Researcher: The starting design is a nanobody against a plasmid stabilization protein from unclassified Bacteroidota.

Target sequence: MEIVWSERASQNLHHIYEYIAHDSVYYAERFVSKMVVSIEKQLISFPHTGRFVPELTHTPYHFLKEVIFGNYRILYNPDNLPHKITIIAVVHAKQKIQKLPIEDWVIE

Starting nanobody: QVQLVESGGGLVQPRGSLRLSCAASGFTINYAFMSWYRQAPGKEREMVSTIFSKIDLINYSDSVKGRFTISRDNAKNTVYLHMNSLKPEDTAVYYCNARYGDEDPWGQGTQVTVSS

Backbone model:
């Protein structure tokens, strides 16, 4: 089982890093690395452990799942390709998922 | 067991070049912030360069920008510091560090001496 981070998810991580690093580079590195390790460890062991994203239930993207790390929601596709889990996006819990351009993220 | 082993230090003349290596074991460098730090006698340890491939991050301290290049070889699970245009003030023990989840390993250090 392989975890693949989309370009969007990687950009999301970079923004999170920069936001924290403004106050503490040390803490930014620890937080981001802990997030990545935690997500990959969890999803490699239990690909379907996440819940379906409630905001997407009545959309074409109802198959997306999420897990949580701190105040962040990690959107992923457990079944897009054989033996691959794709991390689609990492978004803050206060963001309104239904207002985000999900179709652009899933395609790419 | 998580370990970092530095190599490649030595004595070099001003304006010379040197390549440091940091071989990692017990984890994959792709999932860690891999950094080079250095400590000169009587000074505090300072960051030199950091690489984290998941977010395409490469950072350099102002004192080394344009002269040093950090790179990685994922097949060898190794990070490099390519040092060019060396100056006497680059003389220090260079340390490799990783931030990998809750792990924060350090290497033993490798001495770089630039003759004055």
């Amino acid at each position: 089982m392989e975890i693949v981070w989309s370009e969007r998810a990687s950009q999301n991580l970079h923004h999170i890093y920069e936001y924290i690093a403004h106050d503490s580079v040390y803490y930014a590195e620890r937080f981001v690395s802990k997030m990545v390790v935690s997500i990959e460890k969890q999803l490699i062991s239990f690909p379907h452990t996440g819940r379906f994203v409630p905001e997407l239930t009545h959309t074409p993207y109802h198959f997306l799942k999420e897990v949580i790390f701190g105040n962040y929601r990690i959107l992923y596709n457990p079944d897009n390709l054989p033996h691959k889990i794709t991390i689609i996006a990492v978004v803050h819990a206060k963001q309104k998922i239904q207002k985000l351009p999900i179709e652009d993220w899933v395609i790419e | 067991q998580v370990q970092l082993v530095e190599s490649g230090g030595g004595l070099v003349q001003p304006r010379g070049s040197l390549r440091l290596s940091c071989a990692a074991s017990g984890f994959t460098i792709n999932y860690a912030f891999m950094s080079w730090y250095r400590q000169a006698p009587g000074k505090e340890r300072e960051m030199v360069s950091t690489i984290f491939s998941k977010i395409d991050l490469i950072n350099y301290s102002d004192s080394v920008k344009g002269r040093f290049t950090i790179s990685r070889d994922n097949a060898k699970n190794t990070v490099y510091l390519h040092m060019n245009s060396l100056k006497p003030e680059d003389t220090a023990v260079y340390y490799c560090n990783a931030r990998y989840g809750d792990e924060d390993p350090w290497g033993q250090g490798t001495q770089v001496t630039v003759s004055s």

How does it sit?

Modeller: Mostly against the target's helices. Numbering sequentially along each chain, CDR1's F33 rests on target Y17, E29, V32 and S33, while Y31 hydrogen-bonds to target E40. In CDR2, F52 meets target V32, I55 and L57 share target Y17, and K54 forms a salt bridge with target E40. CDR3 pairs R99 with target E29, and D102 with target R30 and K34. All structures and outcomes here are computed, not measured.

Researcher: Rate F33Y with R99Y: helps, hurts, or neutral?

Modeller: Hurts, by prediction. Y33 keeps most of phenylalanine's contacts but loses target S33. Y99 lies against target R30 and S33, giving up the salt bridge to E29. Either swap could be responsible.

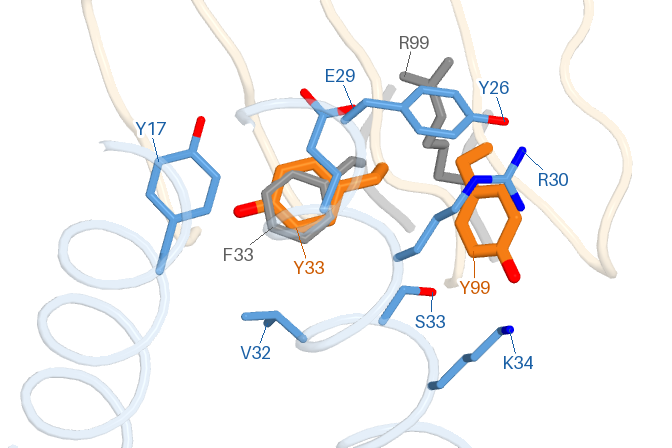
F33Y and R99Y near target Y17, E29, R30 and S33, with old side chains gray, new ones orange and target residues blue. Only one of the repeated predictions is pictured each time, with dashes for its possible hydrogen bonds; some don't hold up in repeat predictions, and the text doesn't count them.

Researcher: Would F33N with I55H make a stronger or weaker binder?

Modeller: Far weaker in the model, with no reliable placement. Both swaps put polar groups where hydrophobic ones met the target, including I55's patch of L13, H14 and Y17. That plausibly costs packing.

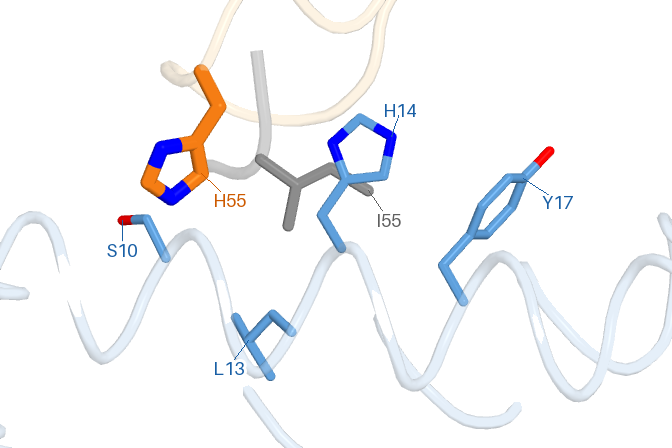
I55H, laid onto the earlier pose, near target L13, H14 and Y17.

Researcher: Would F52Y with Y100D be a step backward?

Modeller: No, the prediction is more like standing still. Y52 keeps target V32 and adds S33. Position 100 trades packing on target V37 for a backbone hydrogen bond to S33, suggesting its ring is dispensable here.

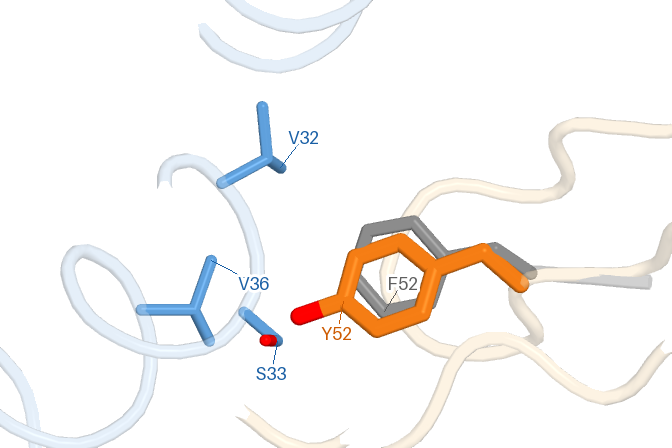
F52Y beside target V32, S33 and V36.

Researcher: How do L57I and R99Q rate together?

Modeller: They hurt predicted binding. I57 keeps target Y17 and adds H14, but uncharged Q99 only grazes target Y26 and E29, where arginine packed and paired charges. That loss may outweigh the gain.

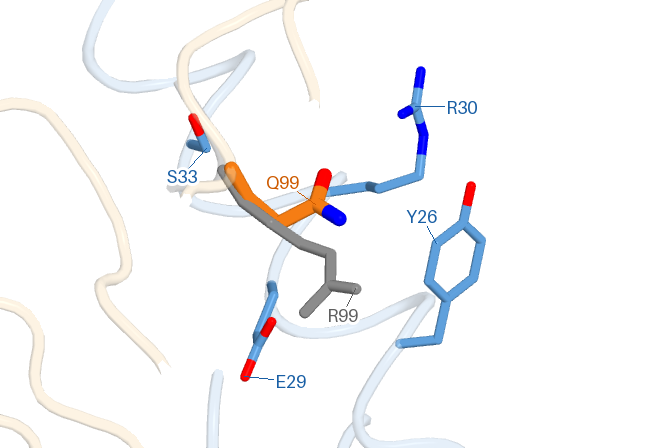
R99Q near target Y26, E29, R30 and S33.

Researcher: Stronger or weaker with S35N and F52W?

Modeller: Predicted weaker. N35 hydrogen-bonds to target E29, which serine hardly reached, and W52 extends from target V32 to V36. However, binder Y31 loses its hold on target E40, so the larger side chains may disturb the neighbouring fit.

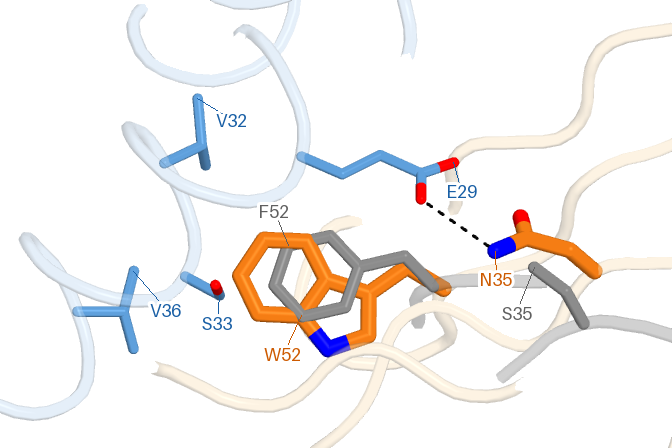
F52W and S35N near target E29, V32 and V36.

Researcher: Is F33K with Y100L a step backward?

Modeller: Yes, predicted binding worsens greatly, and no dependable pose emerges. Lysine replaces the ring lying on target Y17 and V32 with a flexible, charged chain, while leucine replaces the ring on V37. Their effects cannot be separated.

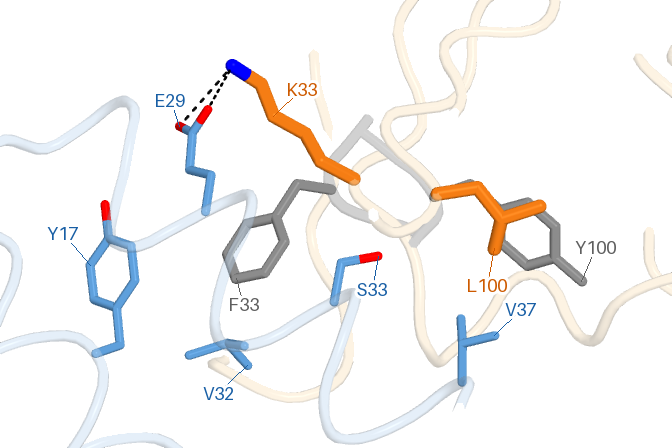
F33K and Y100L with target Y17, E29, V32 and V37.

Researcher: Does F33L with R99S help or hurt?

Modeller: It is computed to be neutral. The nanobody shifts: L33 leaves target Y17 and V32 to sit against E29 and R30, and S99 cannot form arginine's salt bridge. Binder T50 now hydrogen-bonds to target E29, which may compensate.

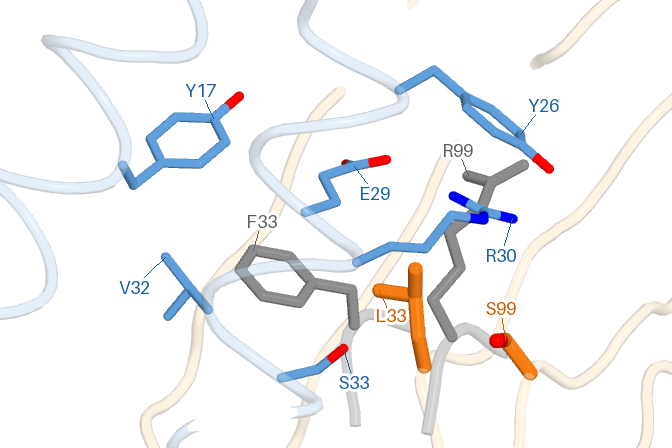
F33L and R99S near target Y17, E29 and R30.

Researcher: Would Y31D with D102S bind more strongly or more weakly?

Modeller: Neither; the prediction is comparable to before. D31 puts a negative charge beside target E40, where tyrosine hydrogen-bonded, and S102 forfeits the salt bridges to target R30 and K34. New hydrogen bonds from binder S35 and T50 to target E29 might offset this.

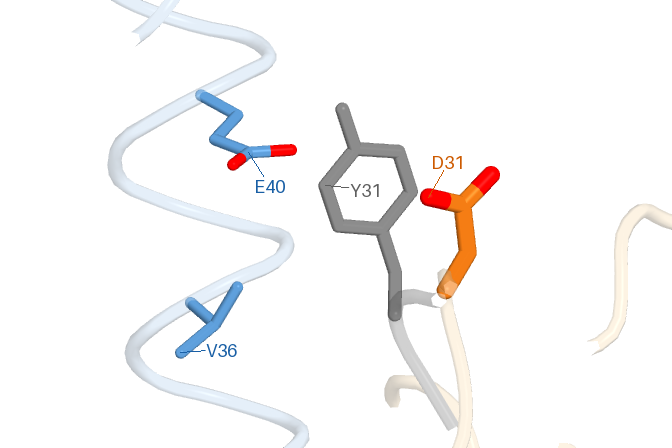
Y31D beside target V36 and E40.

Researcher: Would N30T with K54R set the binder back?

Modeller: No, it is a predicted step forward and becomes the incumbent, the best design so far. R54 keeps the salt bridge to target E40 and exchanges lysine's W5 and S10 contacts for a hydrogen bond to the backbone of target I3. Arginine's broad, branched tip suits such bridging. Binder Y31 also gains packing on target V36 and V37. Position 30 has no lasting contact either way, though it could act indirectly.

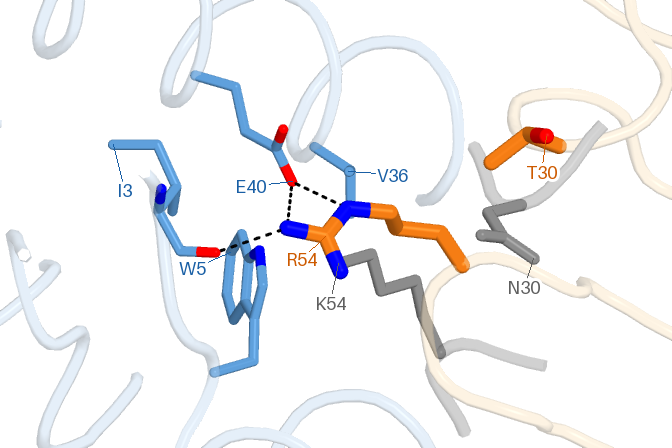
K54R and N30T near target I3, W5 and E40.

Researcher: On that incumbent, how do you rate F33K with I55W?

Modeller: The model says it hurts. K33 forms a salt bridge with target E29 but abandons Y17 and V32. Bulky W55 hydrogen-bonds to target S10 and moves off W5 toward H14 and Y17. The pose shifts, and binder Y31 loses target V37 and E40, perhaps cancelling those gains.

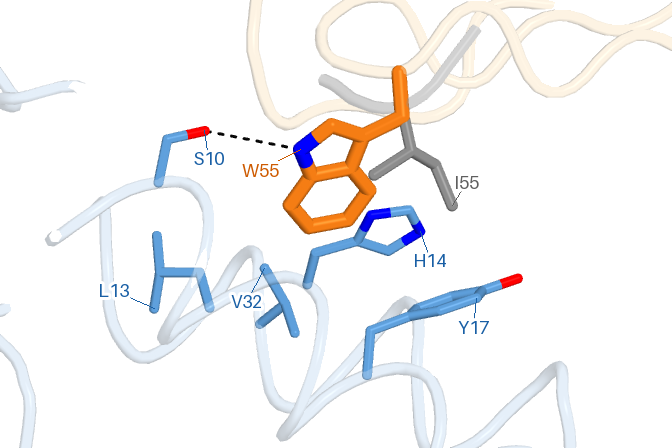
I55W near target S10, L13, H14 and Y17, with the old binder laid onto the new pose.

Researcher: Is R54K with D102Y stronger or weaker?

Modeller: Weaker, as modelled. Lysine still pairs with target E40 but loses the I3 backbone bond. Y102 leans on target K34 without aspartate's salt bridges. This fits a preference for arginine at 54, without isolating it.

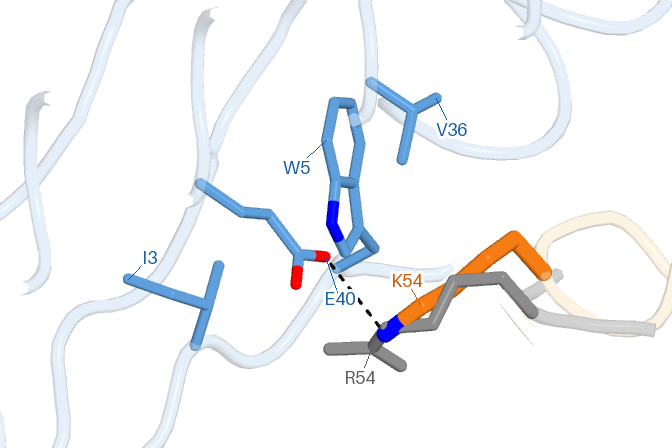
R54K near target I3, V36 and E40.

Researcher: Are S53V and I55V a step backward?

Modeller: No, they advance predicted binding and give a new incumbent. Smaller V55 retains target W5 and L13 but releases S10, while position 53 stays without steady contact. Binder R54 gains packing on target E40, and G101 a backbone hydrogen bond to target R30. CDR2 may simply settle better.

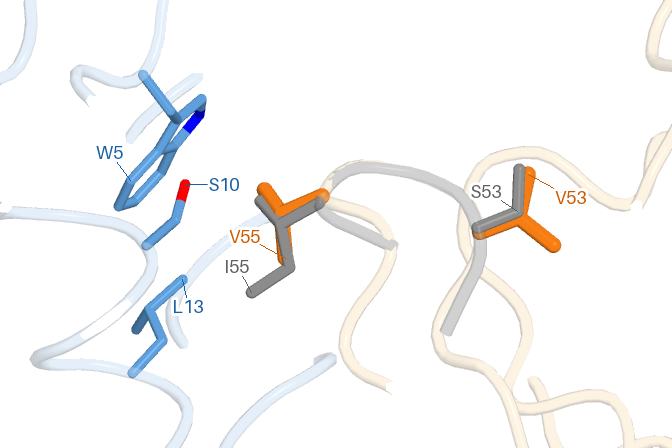
I55V and S53V near target W5, S10 and L13.

Researcher: What is your rating of F33V with L57T?

Modeller: It hurts badly in the prediction, leaving no trustworthy pose. F33 and L57 both covered target Y17, with L57 also on L13 and H14. Two shorter side chains probably leave that surface poorly filled.

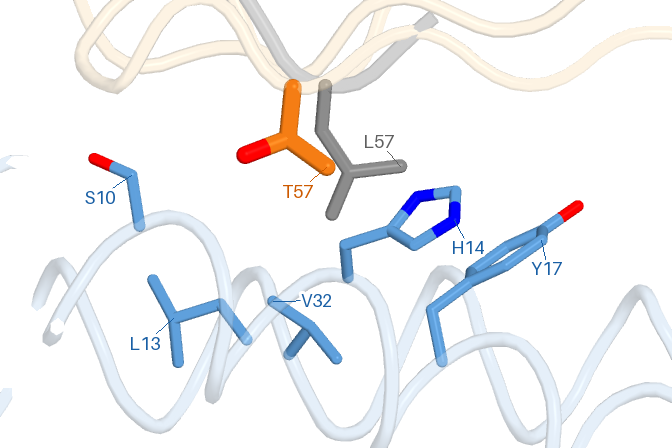
L57T near target L13, H14 and Y17.

Researcher: Would R54S with L57E strengthen or weaken binding?

Modeller: Weaken it greatly, according to the model, which cannot place this variant reliably. Serine lacks the reach and charge to link target I3 and E40, and glutamate brings charge to the largely hydrophobic patch around target L13 and Y17. Both are plausible causes.

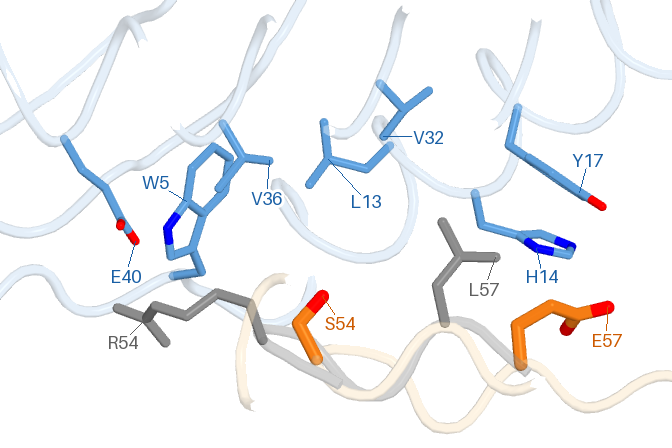
L57E and R54S near target L13, Y17 and E40.

Researcher: Is F33L with I58T a setback?

Modeller: Yes, a large predicted one, with no convincing pose. F33 lay across target Y17 and V32, whereas I58 only brushed H14. Leucine at 33 was tolerated earlier alongside R99S, so its effect may depend on context, or I58 may support the loop.

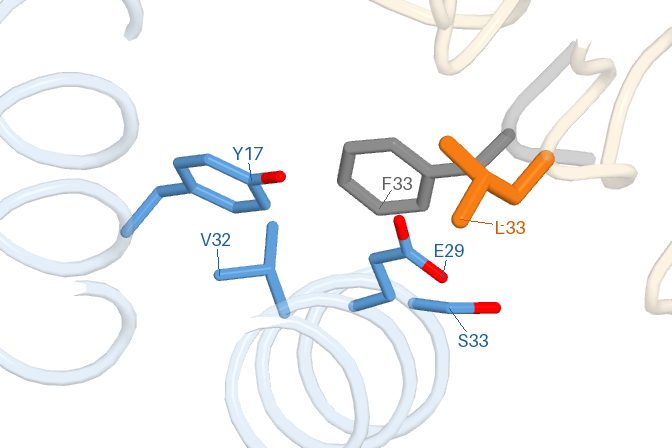
F33L near target Y17, E29, V32 and S33.

Researcher: Rate E103L with D104E: helps, hurts, or neutral?

Modeller: Helps, by prediction, and this variant becomes the incumbent. Neither CDR3 position touches the target steadily, before or after. Binder R99 regains packing on target E29 but leaves Y26, and F33 loses target S33. These contacts do not explain the gain.

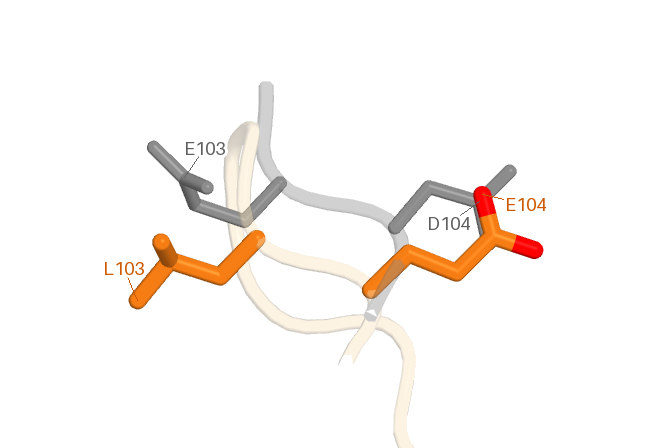
D104E and E103L, with no target residue close enough to draw.

Researcher: Stronger or weaker with F33R and I58N?

Modeller: Predicted far weaker, without a credible pose. Arginine could in principle pair with target E29, but it replaces the ring resting on E29 and Y17. Asparagine also makes position 58, at the edge of target H14, polar. Either could unsettle the interface.

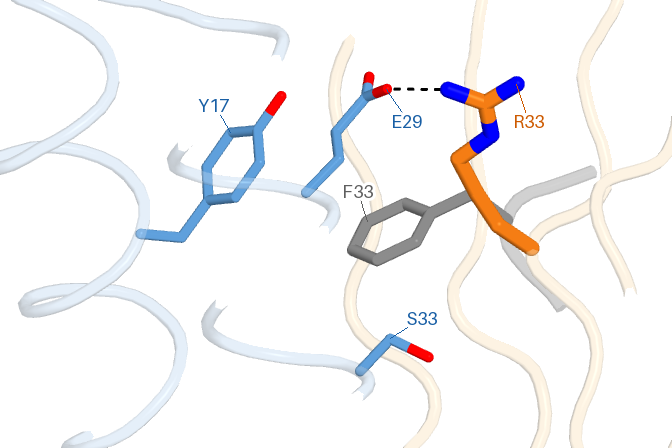
F33R near target Y17, E29 and S33.

Researcher: Which design is best overall?

Modeller: The incumbent carrying N30T, S53V, K54R, I55V, E103L and D104E. Its predicted binding is far better than the starting design's, and its interface is modelled with confidence.

Final nanobody: QVQLVESGGGLVQPRGSLRLSCAASGFTITYAFMSWYRQAPGKEREMVSTIFVRVDLINYSDSVKGRFTISRDNAKNTVYLHMNSLKPEDTAVYYCNARYGDLEPWGQGTQVTVSS

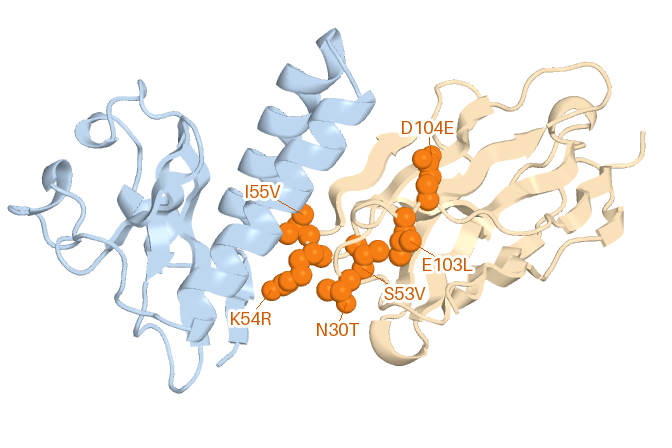
The final complex, with the target pale blue, the binder pale orange and side chains that differ from the start as orange spheres.

Researcher: What does this target want from a binder?

Modeller: The predictions favor hydrophobic cover on its helices, with complementary charges alongside. That means phenylalanine at binder position 33 against target Y17 and E29, an aromatic at 52 over target V32 and V36, compact V55 on target W5 and L13, and leucine at 57 on target H14 and Y17. Arginine suits position 54, linking target E40 to the I3 backbone. Binder Y31 on target V36, V37 and E40, R99 paired with target E29, and D102 paired with target R30 complete the interface, although each was replaced in one variant without a net predicted loss.

They disfavor polar or charged residues at 33 and 57, polar ones at 58, serine at 54, and tryptophan at 52 or 55. Every swap came with a partner, so these preferences are inferences from pairs.